# Nanobody substitutions against a Thermaurantimonas aggregans thioesterase

The nanobody covered the thioesterase's N-terminal segment and helix, a neighbouring proline-bearing loop, and a more polar stretch beside them.

Target sequence: MEISKEELLRKFNERSRTTLMDTLHIQYTDVGPDYLVAEMPVGPQVHQPYGVLHGGATAALAESVGSAASALHIDRNTQQVYGIEISCNHLRSISEGKVVATAKAIHLGRSTHLWEIEVRDTEGKLISHCKLTNMVVSKRN

Starting nanobody, numbered sequentially: QVQLVESGGALVQPGGSLRLSCAASGFTYTYYLMRWYRQAPGKEREWVAGMLVGDDSTSYEDSVKGRFTISRDDARNTVYLQMNSLKPEDTAVYYCNVLADGDYWGQGTQVTVSS

At the outset, the binder's CDRs lay against the target's N-terminus and Pro33, while its framework reached target His73, Leu108, Asp75 and Arg110. All structures and binding effects here were computed, not measured. Each mutant was compared with the baseline, the best design up to that point.

## Leu52→Ile and Thr58→Arg

With Leu52→Ile and Thr58→Arg, predicted affinity rose. In CDR2, Ile52 kept leucine's contact with target Pro33 and added Gly32, while position 58 stayed peripheral. Binder Tyr31 gained a hydrogen bond to the target's Val31 backbone, and binder Thr28 lost one to Met1. Isoleucine may have fitted the loop better, but neither substitution was tested alone. Both were kept.

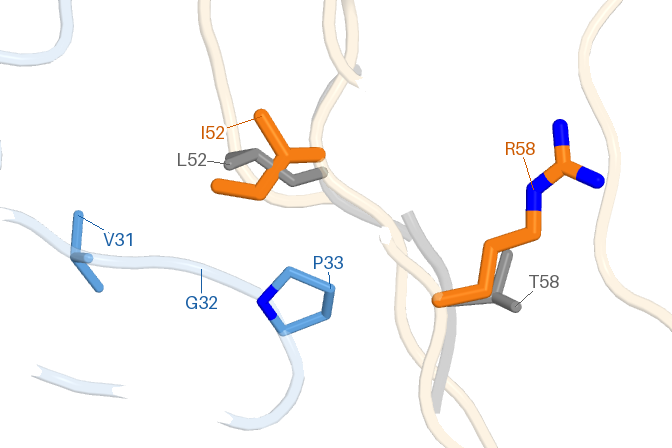
Leu52→Ile and Thr58→Arg near target Val31, Gly32 and Pro33, with old side chains gray, new ones orange and target residues blue. In every panel, a dashed line is a polar contact in that particular model; some don't hold up in repeat predictions, and the text doesn't count them.

## Ala100→Val

Upon Ala100→Val, the complex was predicted to form far less readily. This CDR3 alanine had rested against target Ile3, and the mutant could not be placed reliably, perhaps for lack of room for a branched side chain.

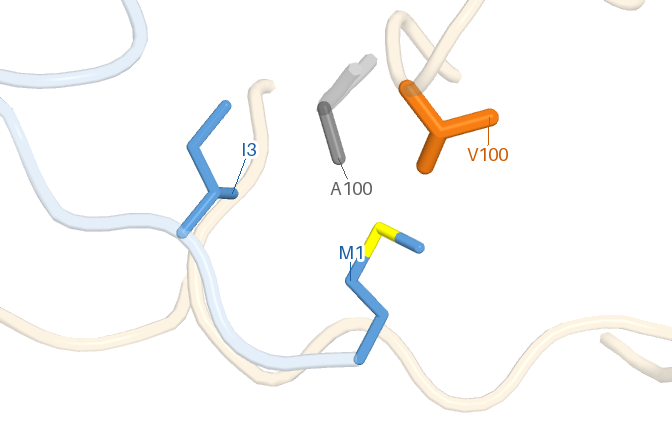
Ala100→Val near target Met1 and Ile3.

## Asp101→Val

With Asp101→Val, modelled recognition deteriorated sharply. The CDR3 aspartate had touched target Met1, and no dependable pose remained. That modest contact did not explain so large a loss.

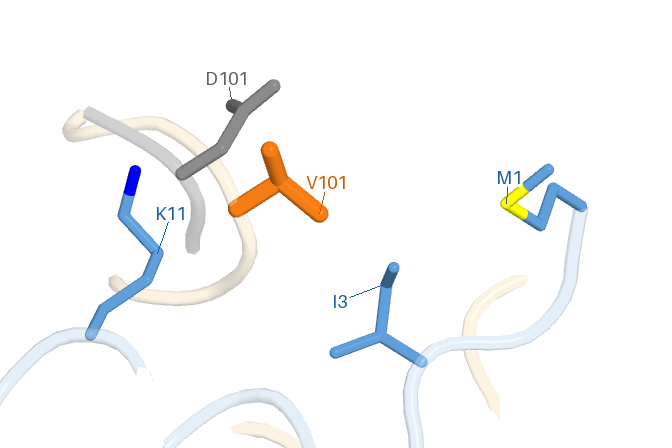
Asp101→Val near target Met1, Ile3 and Lys11.

## Tyr31→Asp and Ser57→Phe

For the binder carrying Tyr31→Asp and Ser57→Phe, predicted association was strongly disfavored. Tyr31 in CDR1 had lain against target Lys5 and bonded to the Val31 backbone, while Ser57 in CDR2 touched target Pro33. Either the lost ring or the added bulk could have left the pose uncertain.

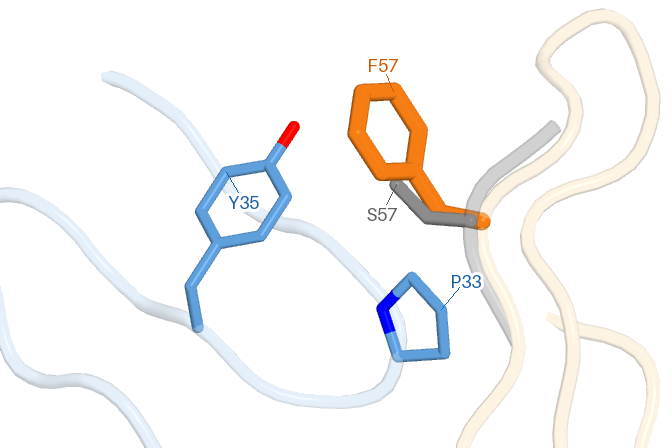
Ser57→Phe on the baseline pose, near target Pro33 and Tyr35.

## Tyr31→Phe

Grafting Tyr31→Phe onto the baseline left its predicted grip about the same. The hydrogen bond to target Val31 disappeared, but phenylalanine lay against target Ser4 and Lys5 and made a backbone-to-backbone bond with Ile3. The hydroxyl therefore seemed dispensable, though the baseline kept tyrosine.

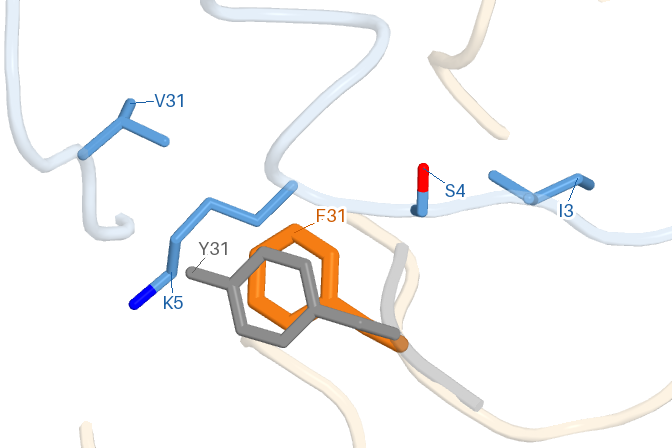
Tyr31→Phe near target Ile3, Ser4, Lys5 and Val31.

## Leu33→Asn

Leu33→Asn was predicted to make a much poorer binder, with no clear pose. This CDR1 leucine had leaned on target Pro33, whose nonpolar ring probably offered an amide little in return for shedding water.

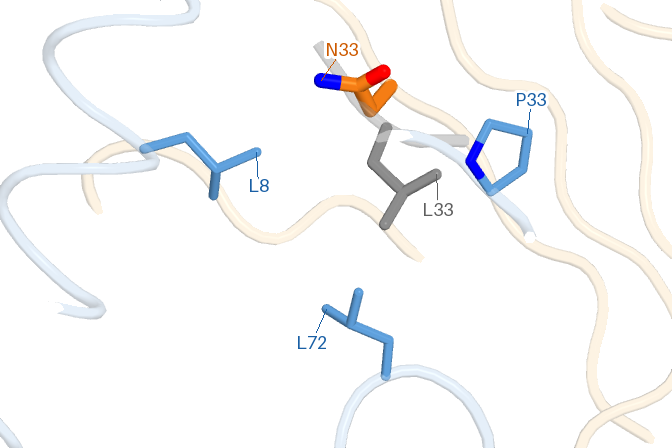
Leu33→Asn on the baseline pose, near target Leu8, Pro33 and Leu72.

## Leu33→Phe and Val53→Thr

For the Leu33→Phe and Val53→Thr mutant, computed affinity rose. Where leucine had reached only target Pro33, Phe33 also met Leu8, Val31, Gly32 and Leu72. Position 53 in CDR2 made no lasting contact either way, so better filling of this hydrophobic patch was the likelier, though unisolated, cause.

Binder Thr28, Thr30 and Asp55 gained hydrogen bonds to target Met1, Glu2 and Tyr35, respectively. Binder Glu44 lost its bond to target Gln79, and binder Ser57 its packing against Pro33. Both substitutions entered the baseline.

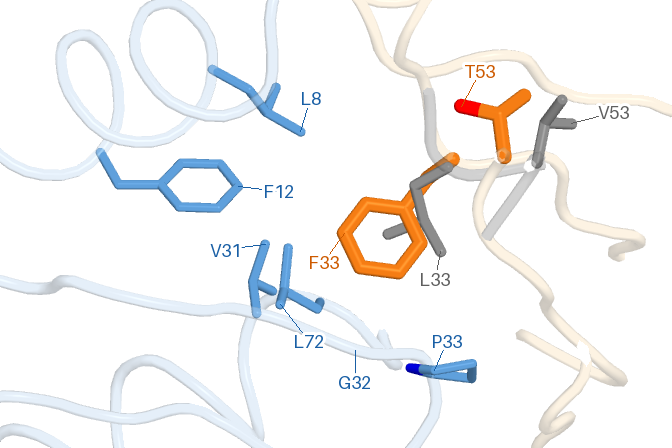
Leu33→Phe and Val53→Thr, with target Leu8, Phe12, Val31, Gly32, Pro33 and Leu72.

## Ser59→Asn

Upon Ser59→Asn, the modelled complex formed far less readily, and its geometry became uncertain. The CDR2 serine had hydrogen-bonded to the target's Pro33 backbone while nestling against Pro33 and Asp34. Asparagine, though also polar, was perhaps too long.

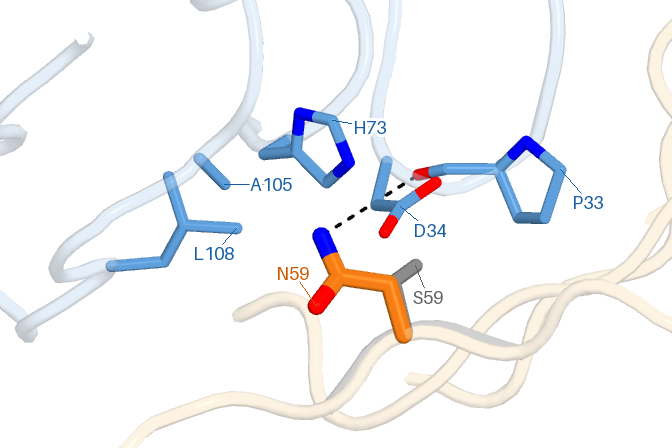
Ser59→Asn near target Pro33, Asp34, His73 and Leu108.

## Ser57→Gly

With Ser57→Gly, predicted recognition improved. Both residues only grazed target Pro33, and binder Tyr29 lost contact with target Met1, so the contacts did not explain the gain. Glycine may have eased the CDR2 turn. It was carried forward.

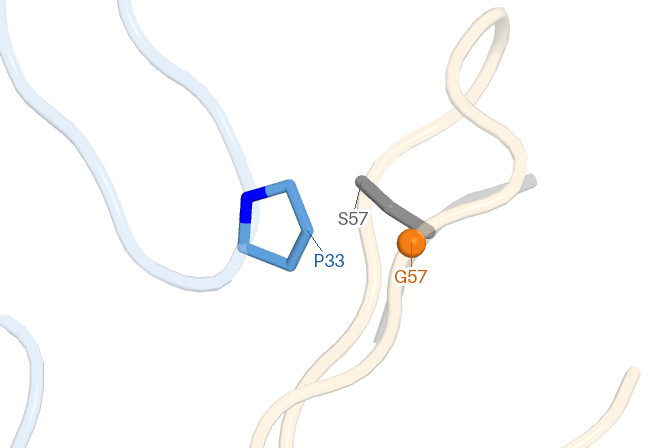
Ser57→Gly beside target Pro33.

## Phe33→Arg and Ser59→Met

For the binder carrying Phe33→Arg and Ser59→Met, computed association was heavily disfavored, and no reliable pose emerged. Arginine put a charge where phenylalanine had met target Gly32, Pro33 and Leu72. Methionine removed the hydroxyl beside the target's Pro33 backbone. Either could have been responsible.

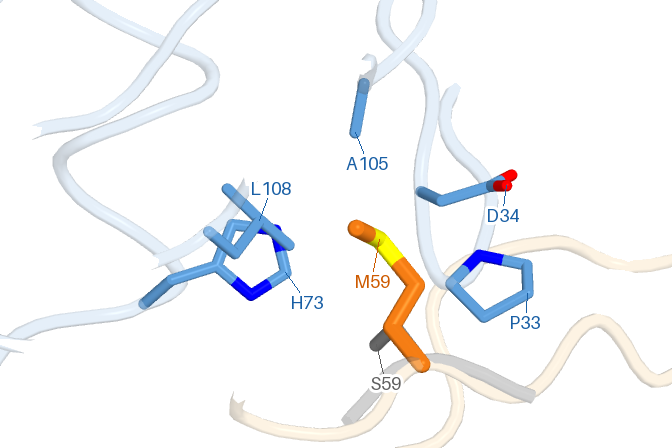
Ser59→Met on the baseline pose, near target Pro33, Asp34, His73 and Leu108.

## Tyr31→Gly and Arg58→Glu

Grafting on Tyr31→Gly and Arg58→Glu greatly loosened the predicted grip and left the placement unresolved. Tyr31 had covered target Ser4, Lys5 and Leu8, whereas Arg58 merely brushed target Pro33. Losing the ring seemed the likelier cause, though the charge reversal could have contributed.

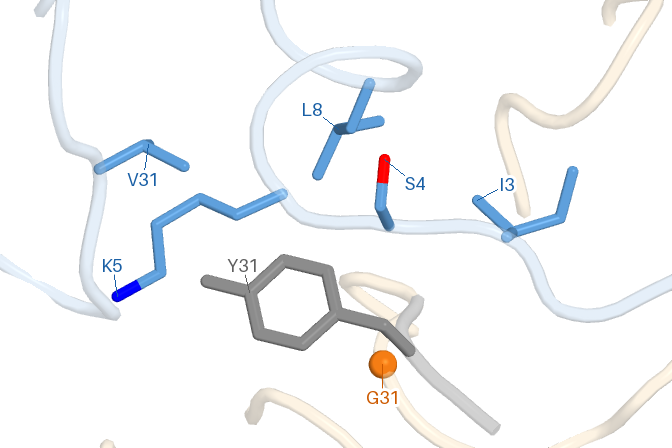
Tyr31→Gly on the baseline pose, near target Ser4, Lys5, Leu8 and Val31.

## Ile52→Tyr

Ile52→Tyr gave what was expected to be a far poorer binder. Tyrosine traded isoleucine's contact with target Gly32 for Lys5 and Pro33. Binder Tyr31 came away from target Ser4 and Lys5, suggesting that the new ring crowded it, and binder Thr30 left target Glu2. New contacts from binder Tyr29 to target Glu2 and from binder Asp101 to target Lys11 did not compensate.

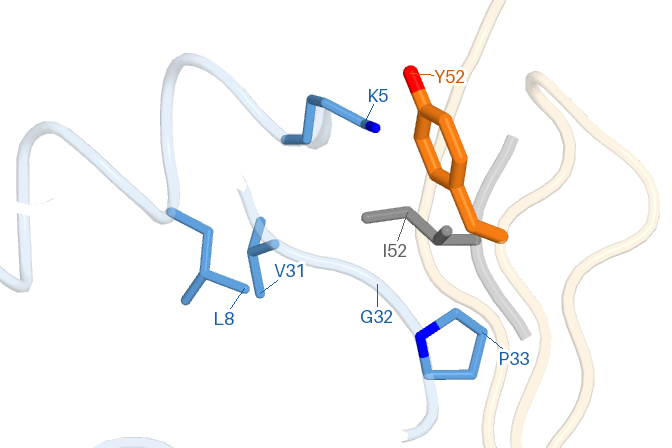
Ile52→Tyr near target Lys5, Leu8, Val31, Gly32 and Pro33.

## Tyr31→Phe and Arg35→His

For the Tyr31→Phe and Arg35→His mutant, predicted affinity fell steeply, with no trustworthy pose. Arg35 in CDR1 had hydrogen-bonded to the target's Leu72 backbone. Because Tyr31→Phe alone had been neutral earlier, suspicion fell on histidine, which was probably too short to keep that bond.

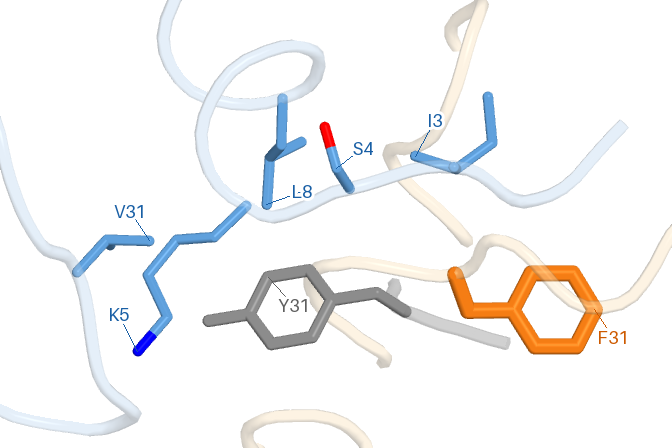
Tyr31→Phe on the baseline pose, near target Ser4, Lys5, Leu8 and Val31.

## Arg35→Glu

Upon Arg35→Glu, the complex was computed to form much less readily, and the binder had no settled position. Arginine had presumably donated its hydrogen bond to the carbonyl of target Leu72, something a carboxylate cannot do.

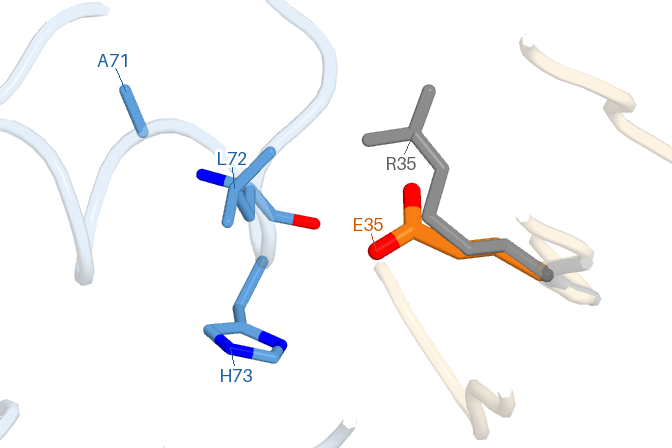
Arg35→Glu on the baseline pose, near target Ala71, Leu72 and His73.

## Thr28→Phe and Asp55→Leu

With Thr28→Phe and Asp55→Leu, modelled recognition deteriorated severely, leaving the pose in doubt. Thr28 in CDR1 had only skimmed target Met1, but Asp55 in CDR2 had touched target Pro33 and hydrogen-bonded to Tyr35. Leucine could not make that bond, a plausible but unisolated cause.

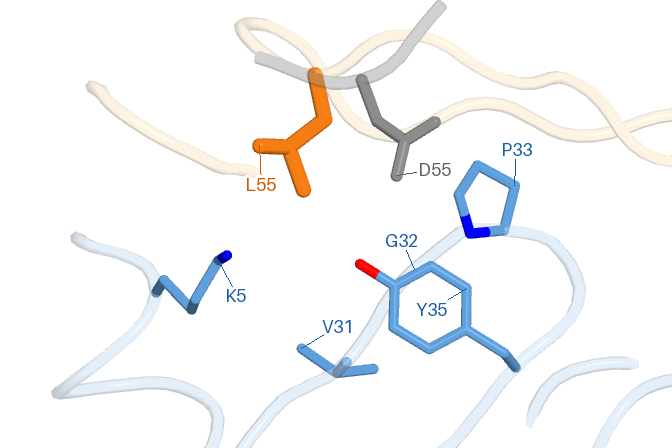
Asp55→Leu near target Lys5, Pro33 and Tyr35.

## Arg35→Met

For the binder carrying Arg35→Met, predicted association was strongly disfavored, again without a credible pose. Methionine offered a long, flexible chain but no donor for the target's Leu72 backbone, suggesting that arginine's polar tip mattered.

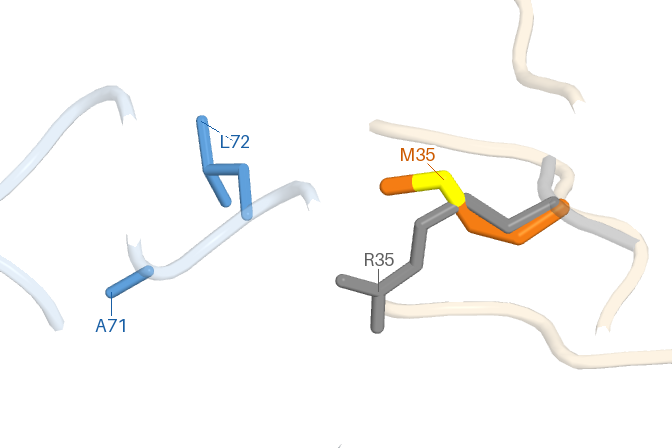
Arg35→Met on the baseline pose, near target Ala71 and Leu72.

## Tyr31→Phe in the updated baseline

Grafting Tyr31→Phe onto this baseline left the modelled grip essentially unchanged. Phenylalanine kept the contacts with target Ser4, Lys5 and Leu8, touched Val31 instead of hydrogen-bonding to it, and bonded backbone to backbone with Ile3. The ring again appeared sufficient, and tyrosine stayed.

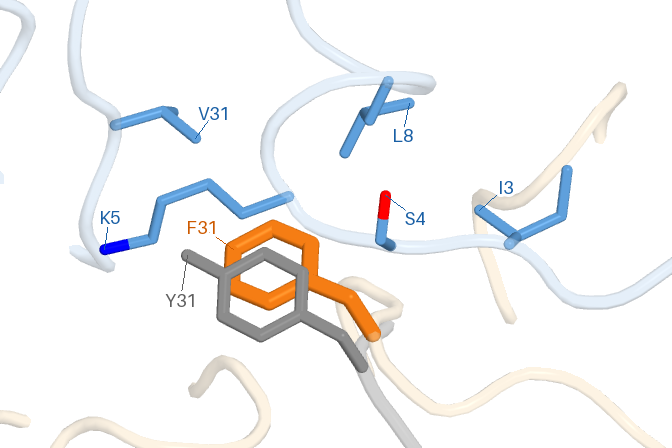
Tyr31→Phe near target Ile3, Ser4, Lys5, Leu8 and Val31.

## Ile52→Phe

Ile52→Phe was predicted to make a poorer binder. The ring reached beyond target Gly32 to Leu8, Val31 and Pro33. However, binder Tyr31 lost target Leu8, and binder Asp55 lost both Pro33 and its bond to target Tyr35. Like tyrosine, phenylalanine seemed to gain contacts at its neighbours' expense.

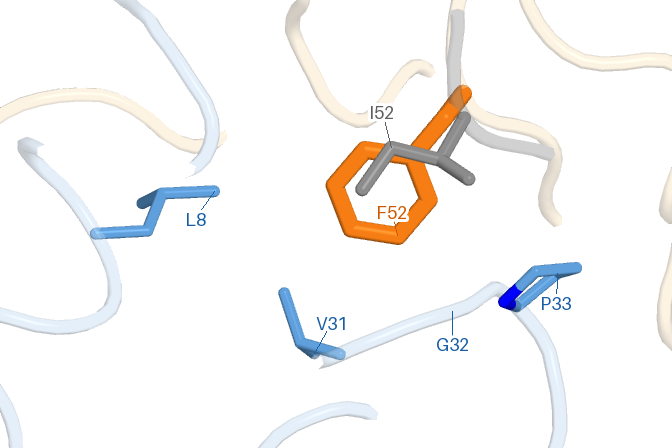
Ile52→Phe near target Leu8, Val31, Gly32 and Pro33.

## The resulting design

The best design carried Leu33→Phe, Leu52→Ile, Val53→Thr, Ser57→Gly and Thr58→Arg. It was predicted to bind far better than the starting nanobody, with a confidently modelled interface.

Final sequence: QVQLVESGGALVQPGGSLRLSCAASGFTYTYYFMRWYRQAPGKEREWVAGMITGDDGRSYEDSVKGRFTISRDDARNTVYLQMNSLKPEDTAVYYCNVLADGDYWGQGTQVTVSS

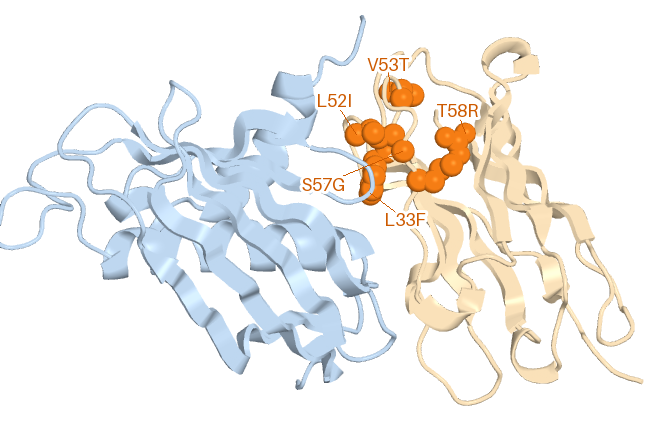
The whole final complex, with the target pale blue, the binder pale orange and side chains that differ from the start as orange spheres.

## What the target wants

The predictions favored an aromatic ring at binder position 31, either tyrosine or phenylalanine, against the target's N-terminal helix. They also favored a large hydrophobe at binder position 33, between target Pro33 and Leu72, and a compact aliphatic residue at binder position 52.

Among polar residues, they favored binder Arg35 for the target's Leu72 backbone and Ser59 for its Pro33 backbone. Binder Asp55, paired with target Tyr35, had less direct support. Binder Gly57, Ala100 and Asp101 also looked worth keeping.

The binder's framework contacts persisted but were never varied: Trp47 against target His73 and Leu108, and salt bridges from Arg45 to target Asp75 and from Glu46 to target Arg110.

On the binder, the predictions argued against polar residues at 33, aromatics at 52, larger side chains at 59, valine at 100 or 101, and replacing Arg35.